Engineer: The target is a putative PIN family toxin from a Pseudomonadota toxin-antitoxin system, possibly just one domain of it.

Target sequence: MRVVLDTNVVVSGLMLPASRPGRILAAWEAGLFLLVTSDDLLAELADVLDQPKIRRRVRWSKDSIDDYVSTMRAFSHVVNARQYRRPIVRDINDDIVLATMVAGRADWLVTGDKDFLVLAEGYPILSPAAFWLRHGW

Starting nanobody, numbered sequentially rather than by an antibody scheme: QVQLQESGGGLVQAGGSLRLSCAASGSLSGGFFMTWYRQAPGKQREWVATMNGSGRTAYASSVEGRFTLSRDNAKNTVYLQMNSLKPEDTAVYYCNLYRGGTEYWGQGTQVTVSS

Where does it sit?

Analyst: On a mostly helical surface, where the target's aromatic W28, Y68, F75 and loop residue W60 lie alongside acidic E29 and D67. The binder's F33 rests against W28, E29, T71 and F75, and its CDR2 also covers F75. Its framework residues Y37 and R45 meet D67, while CDR3 reaches W60, S64 and Y68.

All structures and outcomes here come from computed predictions, with no affinity measured. Each round is compared with the reference, the best design so far.

Engineer: What does N52E do in the binder's CDR2?

Analyst: The modelled interface deteriorates sharply. N52 lies against the target's F75, but with glutamate no reliable pose emerges. A longer, charged side chain may fit poorly beside that ring.

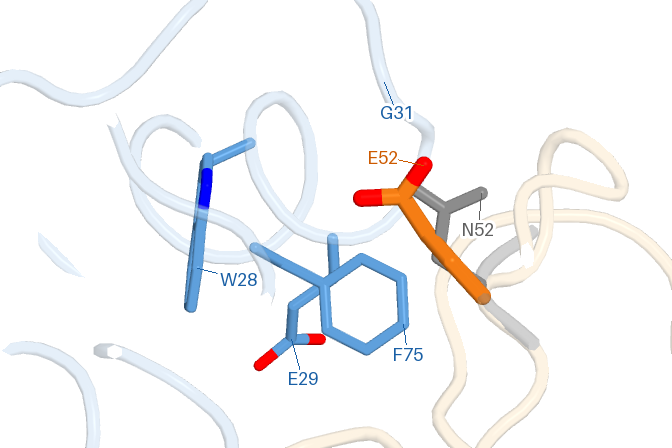
N52E near the target's W28, E29, G31 and F75, with the old side chain gray, the new one orange and target residues blue. Throughout, dashed lines are the polar contacts of just the one model drawn; the description keeps to bonds found in a majority of the models.

Engineer: And R56L, in the same loop?

Analyst: Predicted binding is essentially unchanged, so the reference stays. Arginine and leucine both just graze the target's F75, suggesting that the charge matters little here.

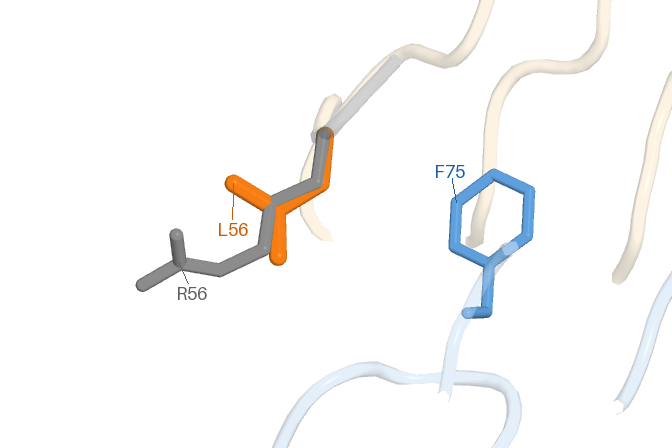
R56L beside the target's F75.

Engineer: What about G30P in CDR1 with G53T in CDR2?

Analyst: The pair is a large predicted loss. The binder's G30 brushes the target's A30, and G53 makes a backbone-to-backbone hydrogen bond with the target's E29. The variant cannot be placed confidently. Glycine permits backbone shapes that other residues resist, so either edit could be responsible.

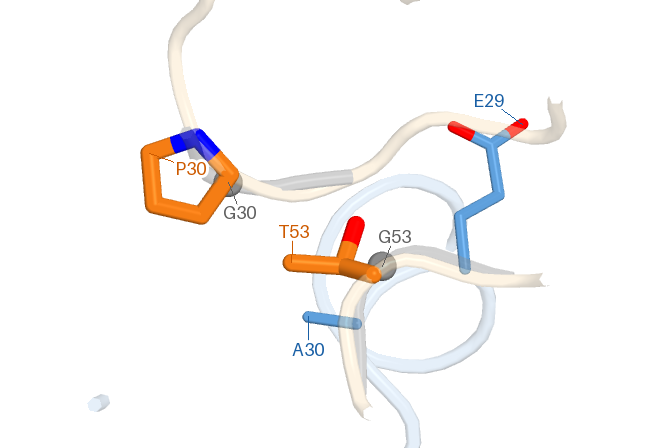
G30P and G53T with the target's E29 and A30.

Engineer: How does N52Y fare?

Analyst: It is a much poorer predicted binder. Tyrosine might in principle stack on the target's F75, where asparagine sits, yet the pose becomes uncertain. Glutamate and tyrosine are both larger than asparagine, so I infer that space is tight.

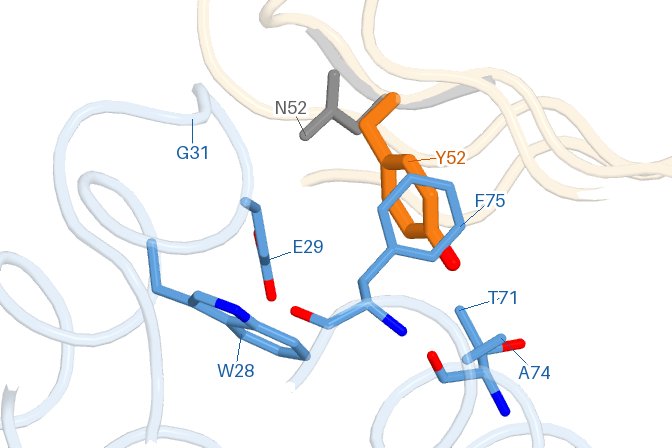
N52Y laid onto the earlier design's pose, near the target's W28, E29, T71 and F75.

Engineer: What happens with F33W in CDR1?

Analyst: It is expected to reduce affinity. Tryptophan keeps phenylalanine's contacts with the target's W28, E29 and T71, and reaches Y68, but loses F75. The binder's T50 also picks up T71. The larger ring seems a less suitable shape despite those additions.

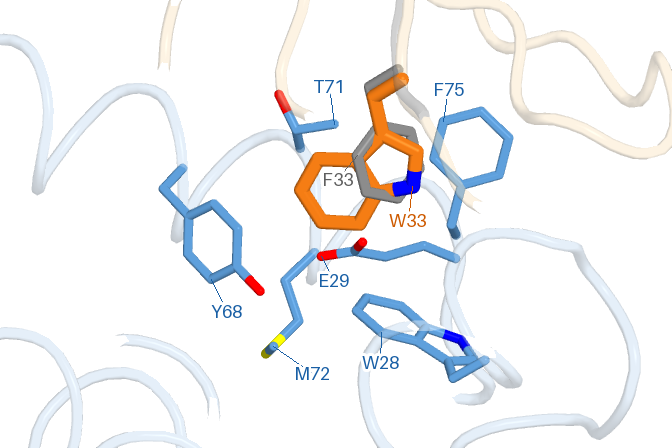
F33W among the target's W28, E29, Y68, T71 and F75.

Engineer: And F33N together with S54G in CDR2?

Analyst: That variant is expected to be a far weaker binder, and it has no dependable pose. A small amide probably cannot replace a ring nestled between the target's W28 and F75. However, the binder's S54, which skims the target's A30 and G31, changes too, so the causes cannot be separated.

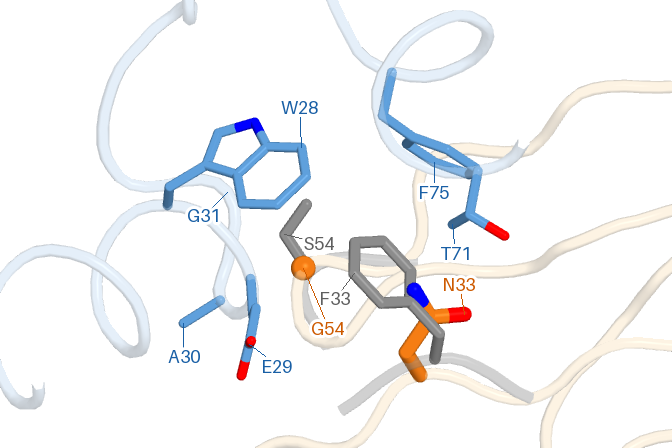
F33N and S54G laid onto the earlier design's pose, near the target's W28, A30, G31 and F75.

Engineer: What does Y98F do in CDR3?

Analyst: The modelled interface improves greatly, and this becomes the reference. Tyrosine touches the target's E29, W60 and Y68, while phenylalanine keeps W60 and Y68. Only a hydroxyl is removed. Plausibly this aromatic patch suits a nonpolar ring, since burying a hydroxyl without a good partner is costly.

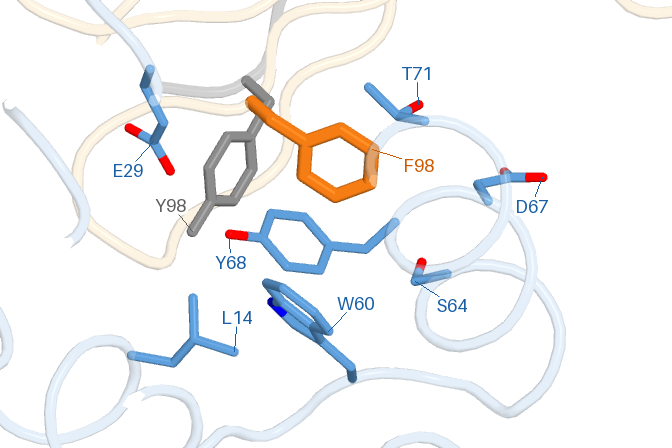
Y98F with the target's E29, W60 and Y68.

Engineer: On that background, what about M34L in CDR1 with G100D in CDR3?

Analyst: Together they give a predicted gain, and both carry forward. Neither methionine nor leucine at 34 touches the target consistently. G100 only grazes the target's P17 and E29, whereas D100 settles against P17. The binder's F98 also picks up the target's L14 and E29. Better seating of CDR3 could explain the gain, though leucine might contribute from within the fold.

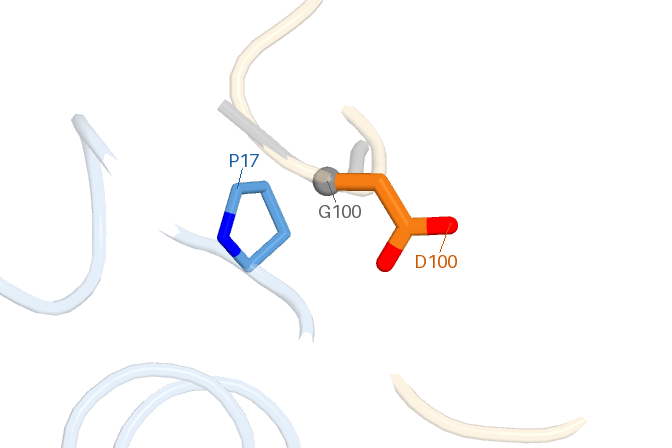
G100D beside the target's P17.

Engineer: What comes of G53P with S54H?

Analyst: They are expected to reduce affinity drastically. The reference has the backbone bond from G53 to the target's E29 and light contact from S54 to A30 and G31, but the variant finds no convincing placement. Proline restricts the backbone and histidine adds bulk. Both variants replacing G53 fare badly, though each carries a second edit.

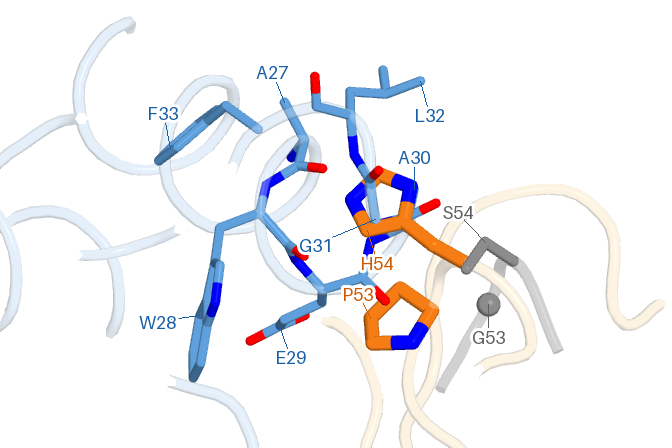
G53P and S54H laid onto the earlier design's pose, near the target's E29, A30 and G31.

Engineer: How about T102R in CDR3?

Analyst: This is a better predicted binder and the new reference. Threonine has no persistent target contact, while arginine just reaches the target's W60, and the binder's F98 gives up L14 and E29. Arginine can interact favorably with aromatic rings, but so faint a contact does not really explain the gain.

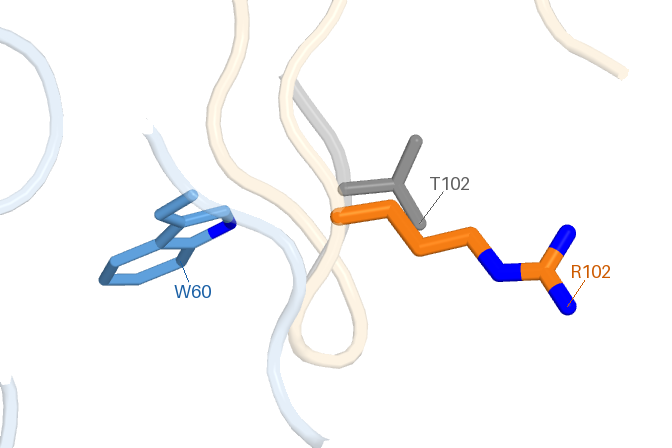
T102R near the target's W60.

Engineer: And F32V in CDR1?

Analyst: The predicted loss is large. Both side chains merely brush the target's E29. The binder even gains a backbone hydrogen bond from S54 to the target's A30, and F98 touches E29 again. The contacts don't account for the result; perhaps F32 supports the loop that presents F33.

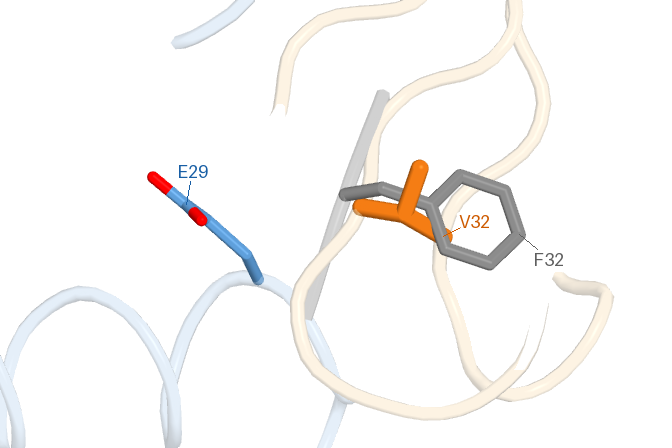
F32V beside the target's E29.

Engineer: What does T57A change in CDR2?

Analyst: The modelled interface holds about level, and the edit is not kept. Either residue lies at the fringe of the target's F75, so threonine's hydroxyl and branching appear dispensable.

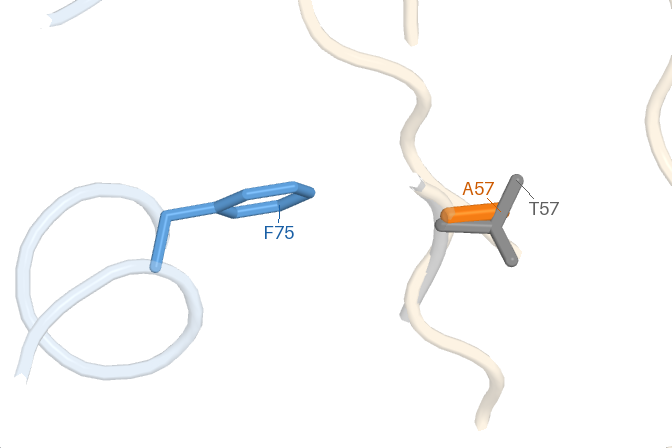
T57A near the target's F75.

Engineer: What about F33R?

Analyst: Expect a much weaker binder. In the reference, F33 touches the target's W28, E29, Y68, T71 and F75; with arginine, the pose is no longer trustworthy. Although E29 offers an opposite charge, every replacement tried at 33 suggests that phenylalanine's size and nonpolar shape matter more.

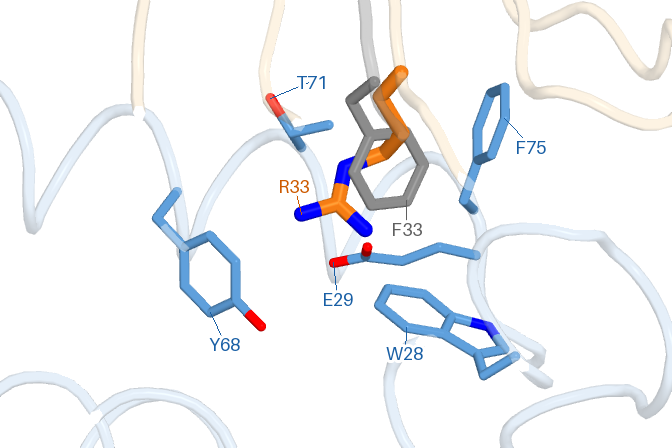
F33R among the target's W28, E29, Y68, T71 and F75.

Engineer: And D100Q in CDR3?

Analyst: There is no clear predicted gain or loss, so D100 stays. Glutamine rests on the target's P17 as aspartate does, which suggests the negative charge is unnecessary.

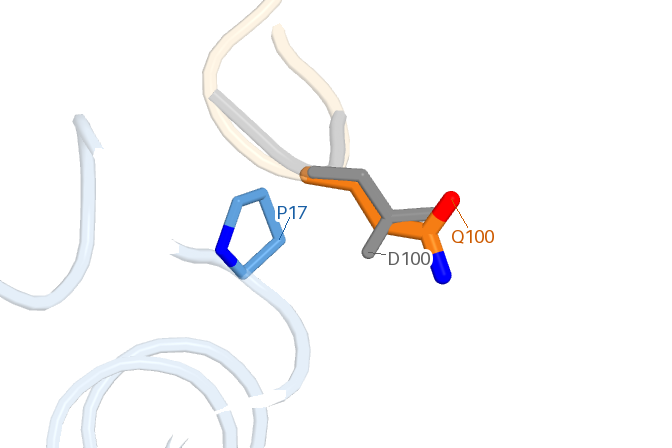
D100Q against the target's P17.

Engineer: What does G101I do next door?

Analyst: The modelled interface deteriorates severely. G101 hydrogen-bonds through its backbone to the target's W60, and with isoleucine no credible pose remains. A branched side chain probably crowds this close approach or distorts the loop.

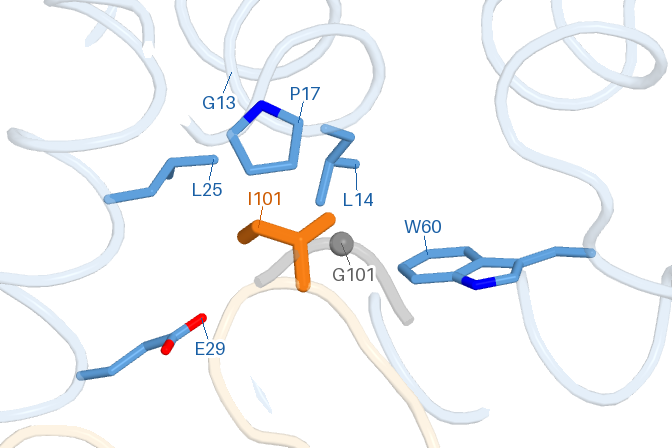
G101I near the target's L14, P17, E29 and W60.

Engineer: Which design comes out best overall?

Analyst: The one carrying M34L, Y98F, G100D and T102R. It is a far better predicted binder than the start, with a confidently modelled interface.

Its sequence: QVQLQESGGGLVQAGGSLRLSCAASGSLSGGFFLTWYRQAPGKQREWVATMNGSGRTAYASSVEGRFTLSRDNAKNTVYLQMNSLKPEDTAVYYCNLFRDGREYWGQGTQVTVSS

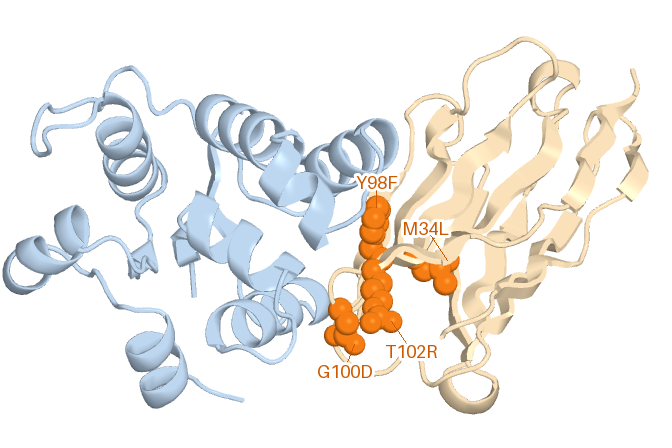
The final complex, with the target pale blue, the binder pale orange and side chains that differ from the start as orange spheres.

Engineer: So what does this target want from a binder?

Analyst: The predictions favor two phenylalanines: the binder's F33 against the target's W28, E29, Y68, T71 and F75, and its F98 against W60, S64, D67 and Y68. Around them, the binder's T50, N52, R56 and A58 cover F75, Y37 meets D67, and E103 hydrogen-bonds to S64, albeit near the like charge of D67.

They also favor glycine where the binder's backbone bonds to the target, at 101 and, less certainly, at 53. Keep F32 despite its slight contact, and prefer arginine to threonine at 102. Aspartate or glutamine serves at 100 against P17, and 56 and 57 tolerate the replacements tried. The predictions argue against enlarging 52, putting a bigger, polar or charged residue at 33, restoring the hydroxyl at 98, or adding bulk at 101.